Student: The target is a ferredoxin from the Patescibacteria group: MAKSKVITGETVELKIEIDQETCIGCGTCSVIAPDSFELDKNFKSCLKSPIKDNKKTILEAAQSCAVDAIKVIDNRSGKQLWPES

The starting binder is a nanobody: QVQLVQSGGGLVQAGGSLRLSCAASVRVSSLLVMGWYRQAPGKQRELVADIFSTGRLIYADSGKGRFTISRDNAKNTVYLQMNRLKPEDTAVYYCHARRRKSYGGSAWGQGTQVTVSS

Structure prediction before any mutation:
Amino acid sequence: MAKSKVITGETVELKIEIDQETCIGCGTCSVIAPDSFELDKNFKSCLKSPIKDNKKTILEAAQSCAVDAIKVIDNRSGKQLWPES
Amino acid sequence: QVQLVQSGGGLVQAGGSLRLSCAASVRVSSLLVMGWYRQAPGKQRELVADIFSTGRLIYADSGKGRFTISRDNAKNTVYLQMNRLKPEDTAVYYCHARRRKSYGGSAWGQGTQVTVSS
């Protein structure tokens, strides 16, 4: 049974979840939102502390993830912004 | 689903240029983002460049200043112009596309080998 690794983090506006098992290590998120995402030592997407990119940039990083490993949720409403449900 | 057909690639000497093409089975204007990735033996597939439906361009550091992504909406095709190629650019290059809605997901092209000899 494969172990699931989910990284979570928040800004005032957003809750962000990264499924590291799904992540392929392509670096897309860290290129688009370099003040929020980085690759860890296993070449998997993870979150910086603090997360400094704005909402639009974080959403673009999630949207360009080729494998949909990044979920973005509006922190106030609880509505999932990406992937669209 | 979206189908992506790649062309271009091959063997080139260091300092040379190649142009990669990726034709989509749907209007490229309906796609949220298209881009190019590459994978060298034993390495992870990594971003090279993205172009968003808005026209925003994203380049990874490895090819910045040497590679140019562009889109031709009339031909439903995205290109990667690669100049001043280096041996470390040797990899299989993949086209990727994603729809605006998550249903239907994303698609990868078949891959094309780029080999840069020293």

Where do they meet?

Tutor: Every structure and binding change here is computed, not measured. Numbering runs sequentially along each chain, not by an antibody scheme. The binder's framework and CDR2 cover target C26, T28, V31 and I32, and binder R56 pairs with target E60. CDR3 reaches the target backbone around Q63 to A66, the acidic D68, and the tail from W82 to E84.

Student: How does a design with I58->L and S106->R compare with the start?

Tutor: It is predicted to do far worse, so the start remains the working design. Originally, I58 in CDR2 rests on target I32, and S106 in CDR3 hydrogen-bonds to the backbone of target A66. The variant cannot be placed reliably. Arginine may crowd that loop, but either swap could be responsible.

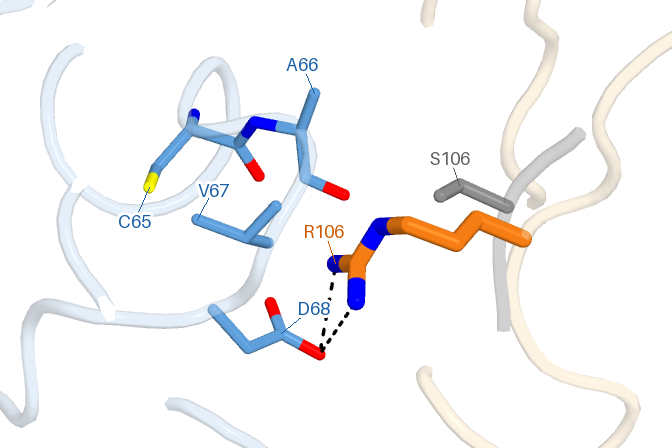
S106->R is shown near target A66 and D68, with the old side chain gray, the new one orange and target residues blue. Dashes in these pictures mark polar contacts in a single prediction; the text follows the consensus of the predictions, so the two can differ.

Student: Do R98->K and K101->R in CDR3 make a better binder?

Tutor: Yes, by prediction, and both are kept. K98 retains arginine's hydrogen bonds to the target backbone at Q63 and C65 and its salt bridge to D68, but leans on Q63 instead of W82. Position 101 only skims the target's tail, and binder S102 loses its bond to target E84. Lysine may fit more neatly, though neither swap is isolated.

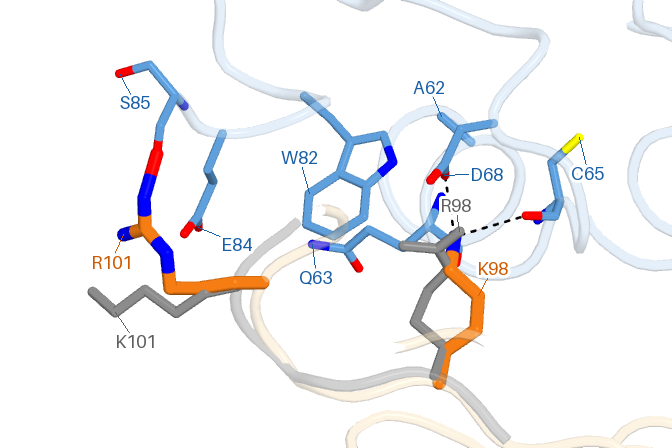
R98->K and K101->R are shown with target Q63, C65, D68, W82 and E84.

Student: Is complex formation favored or disfavored by Y59->W, S102->L and S106->M?

Tutor: Disfavored, in the model, so they are dropped. In CDR3, L102 gives up serine's contact with target W82, and M106 trades the hydrogen bond to target A66 for packing against V67 and D68. Position 59 in CDR2 still just grazes target V31. Small polar residues may suit these CDR3 positions better.

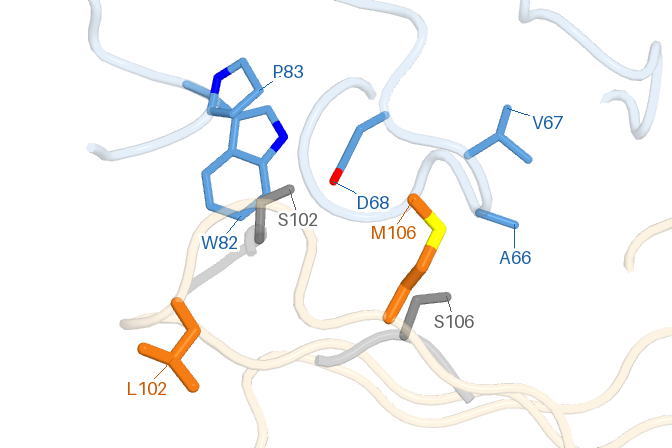
S106->M and S102->L appear beside target A66, V67, D68 and W82.

Student: Would V28->I with R100->K bind more weakly or more strongly?

Tutor: More strongly, the prediction says, and this becomes the working design. Position 28 in CDR1 has no lasting target contact either way, and 100 in CDR3 only brushes the tail. Any effect seems indirect: binder S102 regains its bond to target E84 and S106 settles against target A66, while K98 stops leaning on target Q63.

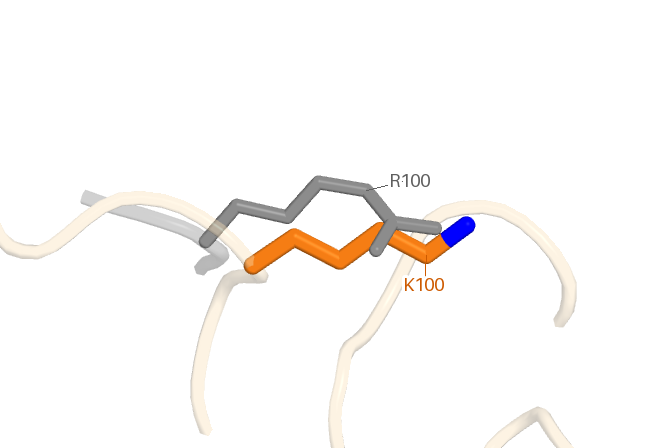
R100->K is shown with no target residue near enough to draw.

Student: How do T54->S, R56->K and K98->R compare with the working design?

Tutor: They are expected to underperform it badly and are discarded. In CDR2, 54 stays off the target and 56 keeps its salt bridge to target E60. R98 makes lysine's polar contacts and adds target W82, while binder S106 loses its packing on target A66. These modest changes hardly explain so large a drop.

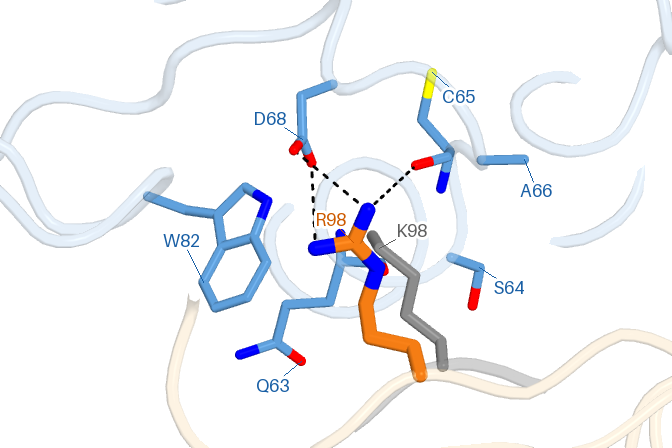
K98->R is shown among target Q63, C65, D68 and W82.

Student: Do L32->S in CDR1 and F52->H in CDR2 improve the binder?

Tutor: No, it is predicted to be far worse, and neither stays. Serine loses leucine's contact with target Q63. Histidine leaves target I32, where phenylalanine sits, to hydrogen-bond with E60. Binder S102 also lets go of the tail. New contacts, including binder Y103 against target P83, apparently cannot repay the lost packing.

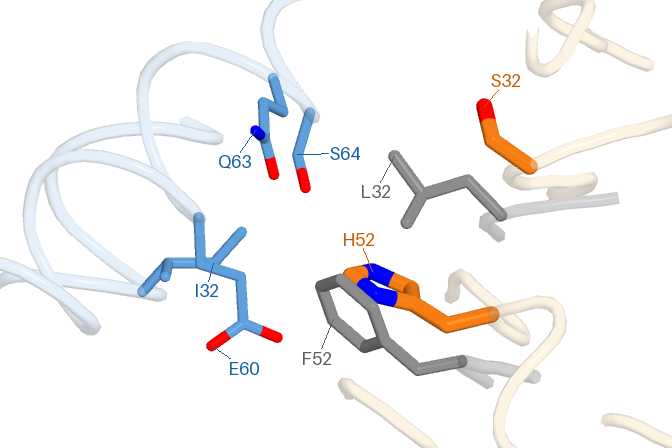
F52->H and L32->S appear with target I32, E60 and Q63.

Student: Do K98->L and S102->Y favor or disfavor the complex?

Tutor: They strongly disfavor it in the model, so the working design stands. No dependable arrangement emerges for the variant. Leucine cannot reproduce K98's hydrogen bonds or its salt bridge to target D68, a plausible cause, although S102's hold on the tail is also at stake.

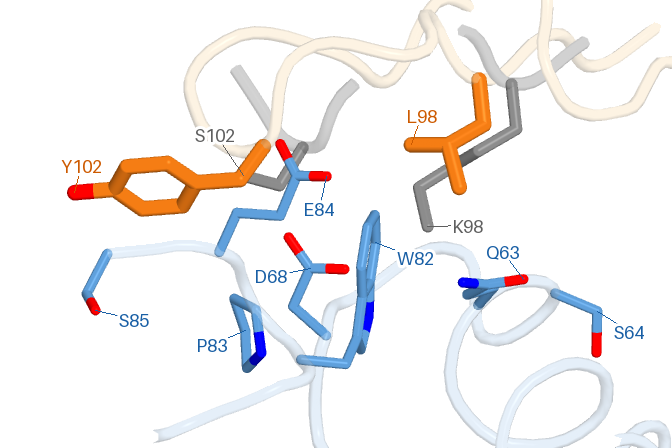
K98->L and S102->Y are shown near target Q63, D68, W82 and E84.

Student: Would K98->H, K100->F and S102->Y weaken or strengthen binding?

Tutor: Weaken it greatly, by prediction, and none is kept. Again the new contacts are uncertain. K100 hardly reaches target W82, so it has little to lose. Histidine is shorter than lysine and mostly uncharged, so it may serve target D68 poorly.

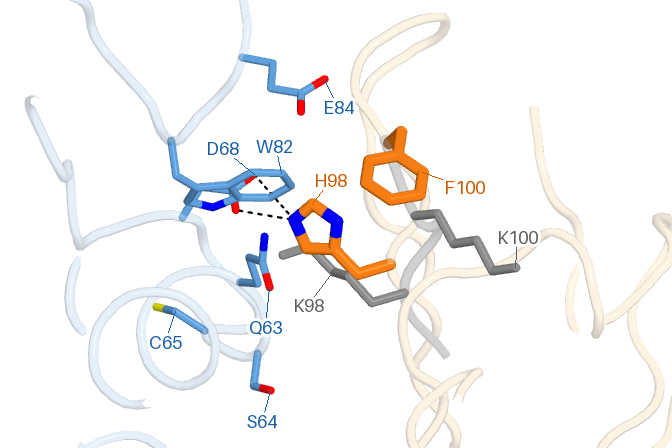
K98->H and K100->F appear near target Q63, C65, D68 and W82.

Student: How does the design with V33->L, D50->Q and F52->W compare?

Tutor: It is predicted to outperform the working design and replaces it. L33 in CDR1 presses on target S64, which valine scarcely reaches. In CDR2, Q50 hydrogen-bonds to that serine's backbone, whereas aspartate only grazes target T28 and I32. The ring at 52 shifts from target I32 to E60 and S64. Framework Q44 gains a bond to target I24, though binder L32 and S106 lose some packing. Together, the larger side chains seem to fill space around target S64.

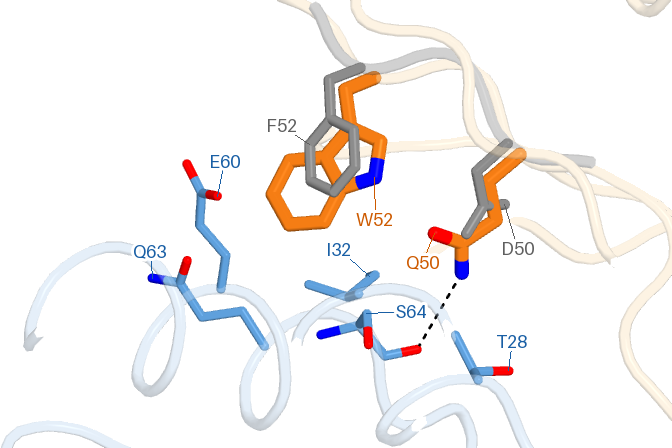
F52->W and D50->Q are shown with target T28, I32, E60 and S64.

Student: Do R56->T and R101->K make it a better binder?

Tutor: No, predicted binding is about the same, so neither is adopted. T56 loses the salt bridge to target E60, and 101 remains at the fringe of the tail. That bridge may be worth little, as is common where water competes for the charges.

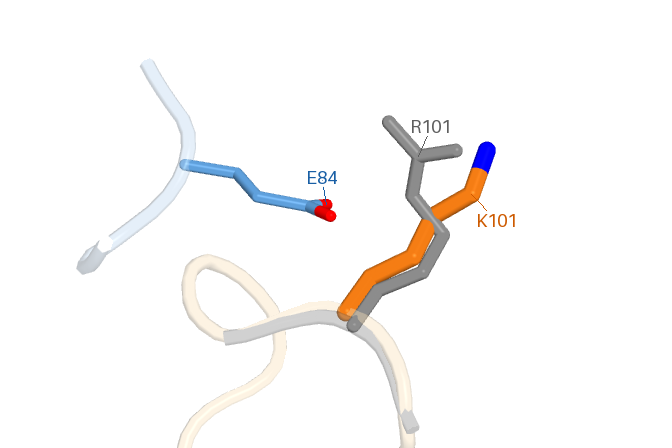
R101->K is shown beside target E84.

Student: Is the complex favored or disfavored by I58->P, Y59->N and Y103->F?

Tutor: Disfavored, as computed, and they are set aside. P58 keeps target I32 but loses V31, and binder Q50 loses its bond to target S64. Positions 59 and 103 have little contact before or after. Proline may distort the strand supporting CDR2.

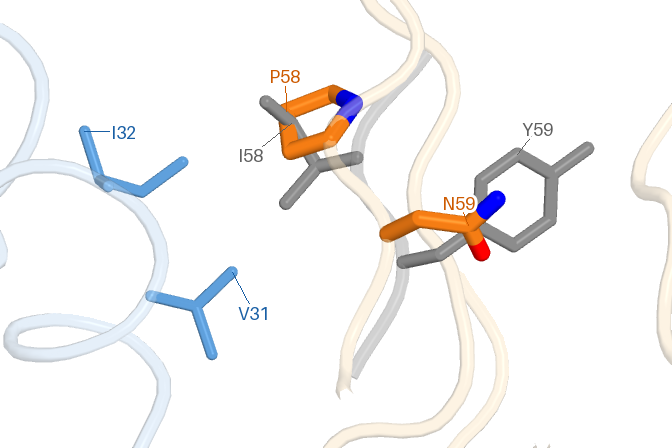
I58->P and Y59->N appear with target V31 and I32.

Student: Would a variant with R56->K, R101->H and S102->Y bind more weakly or more strongly?

Tutor: Probably neither; the predictions are roughly equal, and the working design stays. K56 still pairs with target E60, H101 remains peripheral, and Y102 loses serine's contacts with target W82, P83 and E84. Tolerance of tyrosine here points toward losing K98 as the main trouble in the earlier Y102 designs.

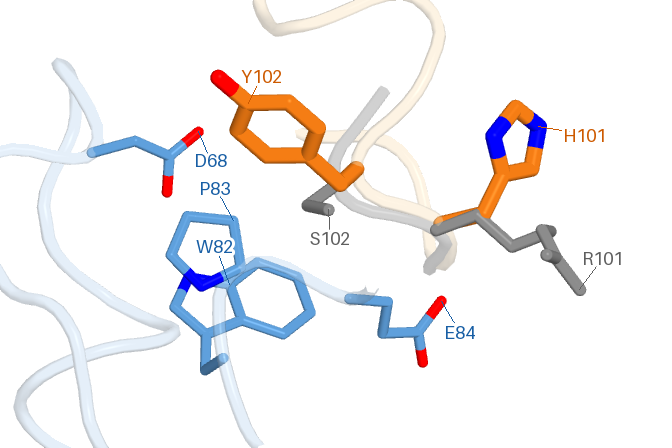
S102->Y and R101->H are shown near target W82, P83 and E84.

Student: How do L33->E, R56->L and Y59->E fare against the working design?

Tutor: They are expected to fall far short and are not carried forward. E33 loosens the contact with target S64, L56 cannot pair with target E60, and E59 only skims target V31, which binder L47 no longer covers. Since losing that salt bridge is tolerated earlier, lost packing or added negative charge near an acidic site seems likelier to blame.

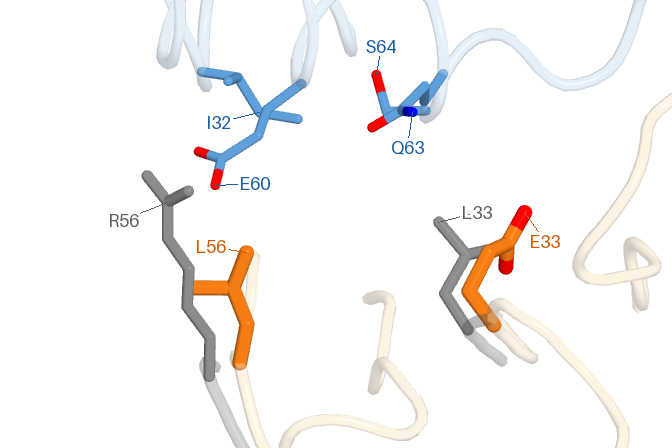
L33->E and R56->L appear with target E60 and S64.

Student: Do I58->E and H96->Y improve binding?

Tutor: No, modelled binding is far worse, and both are dropped. E58 keeps target I32 but loses V31. In CDR3, Y96 only brushes target A66, where histidine sits snugly. Binder Q50 and W52 also lose their backbone bond and packing, respectively, at target S64, though Q50 finds another bond there. Charge on a hydrophobic patch and an oversized ring could each contribute.

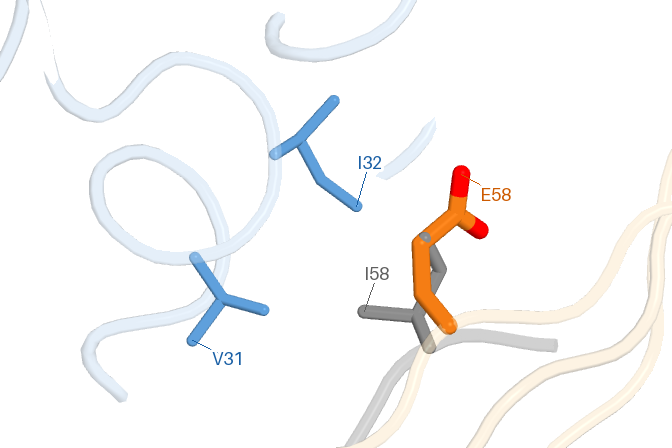
I58->E is shown beside target V31 and I32.

Student: Do I58->F, Y59->F and H96->M favor or disfavor complex formation?

Tutor: They favor it in the model and join the working design. F58 lies against target I32, giving up V31, which F59 still just grazes. M96 keeps histidine's contact with target A66, and binder S106 packs there again. Binder R56 comes near the like-charged target K56. Better hydrophobic fit may outweigh that, but the contacts do not settle it.

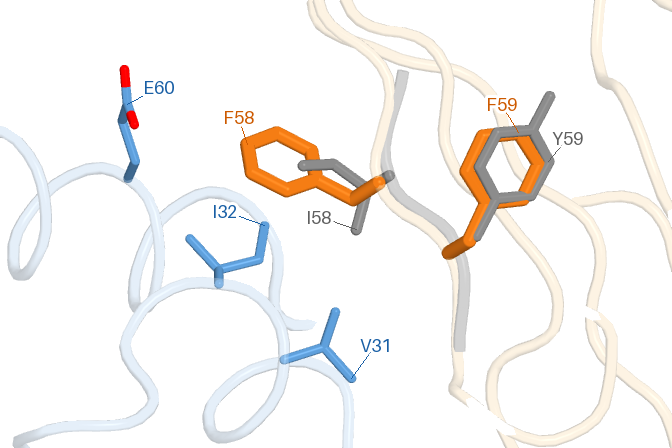
I58->F and Y59->F appear with target V31, I32 and E60.

Student: Would Q50->L with R101->S bind more weakly or more strongly?

Tutor: Much more weakly, by prediction, so neither is kept. Leucine cannot make glutamine's hydrogen bond to target S64, and S101 loses the salt bridge that R101 now forms with target E84. Framework Q44 and L47 also lose their bonds to target I24 and C26, suggesting a wider shift.

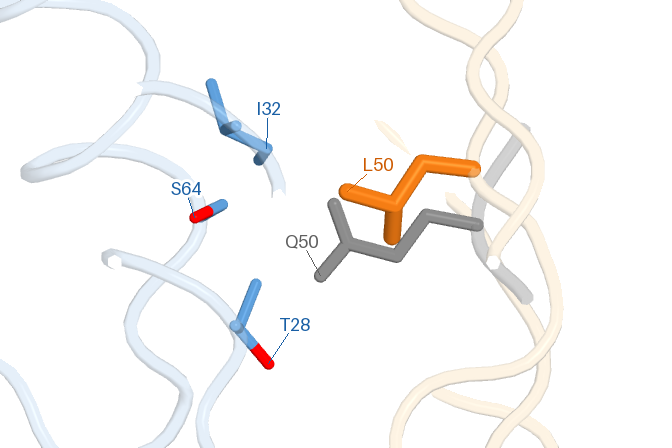
Q50->L is shown among target T28, I32 and S64.

Student: Which design is best overall?

Tutor: The one carrying V28->I, V33->L, D50->Q, F52->W, I58->F, Y59->F, H96->M, R98->K, R100->K and K101->R, predicted to bind far better than the start: QVQLVQSGGGLVQAGGSLRLSCAASVRISSLLLMGWYRQAPGKQRELVAQIWSTGRLFFADSGKGRFTISRDNAKNTVYLQMNRLKPEDTAVYYCMAKRKRSYGGSAWGQGTQVTVSS

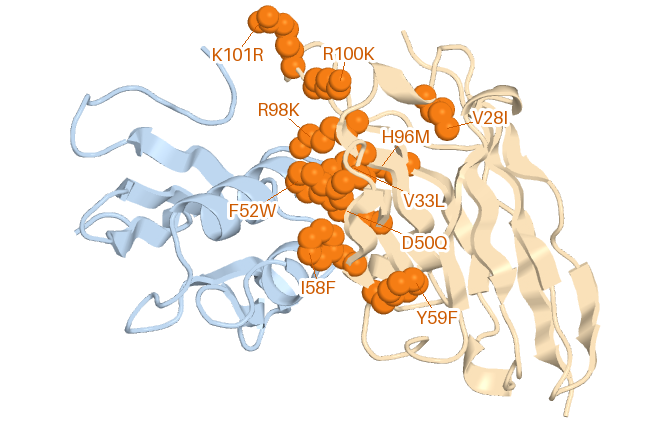
The whole final complex shows the target in pale blue, the binder in pale orange and the changed side chains as orange spheres.

Student: So what does this target want from a binder?

Tutor: The swaps come in groups, so individual roles are inferred. The predictions favor lysine at 98, bonding to the target backbone at Q63 and C65 and pairing with D68. Around target S64, they favor leucine at 33, a hydrogen-bonding glutamine at 50 and a large aromatic at 52. They also favor phenylalanine at 58 against target I32, and methionine at 96 with a small polar serine at 106 against target A66. Framework Y37, Q44, L47 and W108 complete the interface, though none is varied.

Positions 56, 101 and 102 look more tolerant. The predictions argue against designs that remove the charge at 98, put acids at 33 or 58 or proline at 58, make 32 and 52 polar, make 50 nonpolar, or add bulk at 106.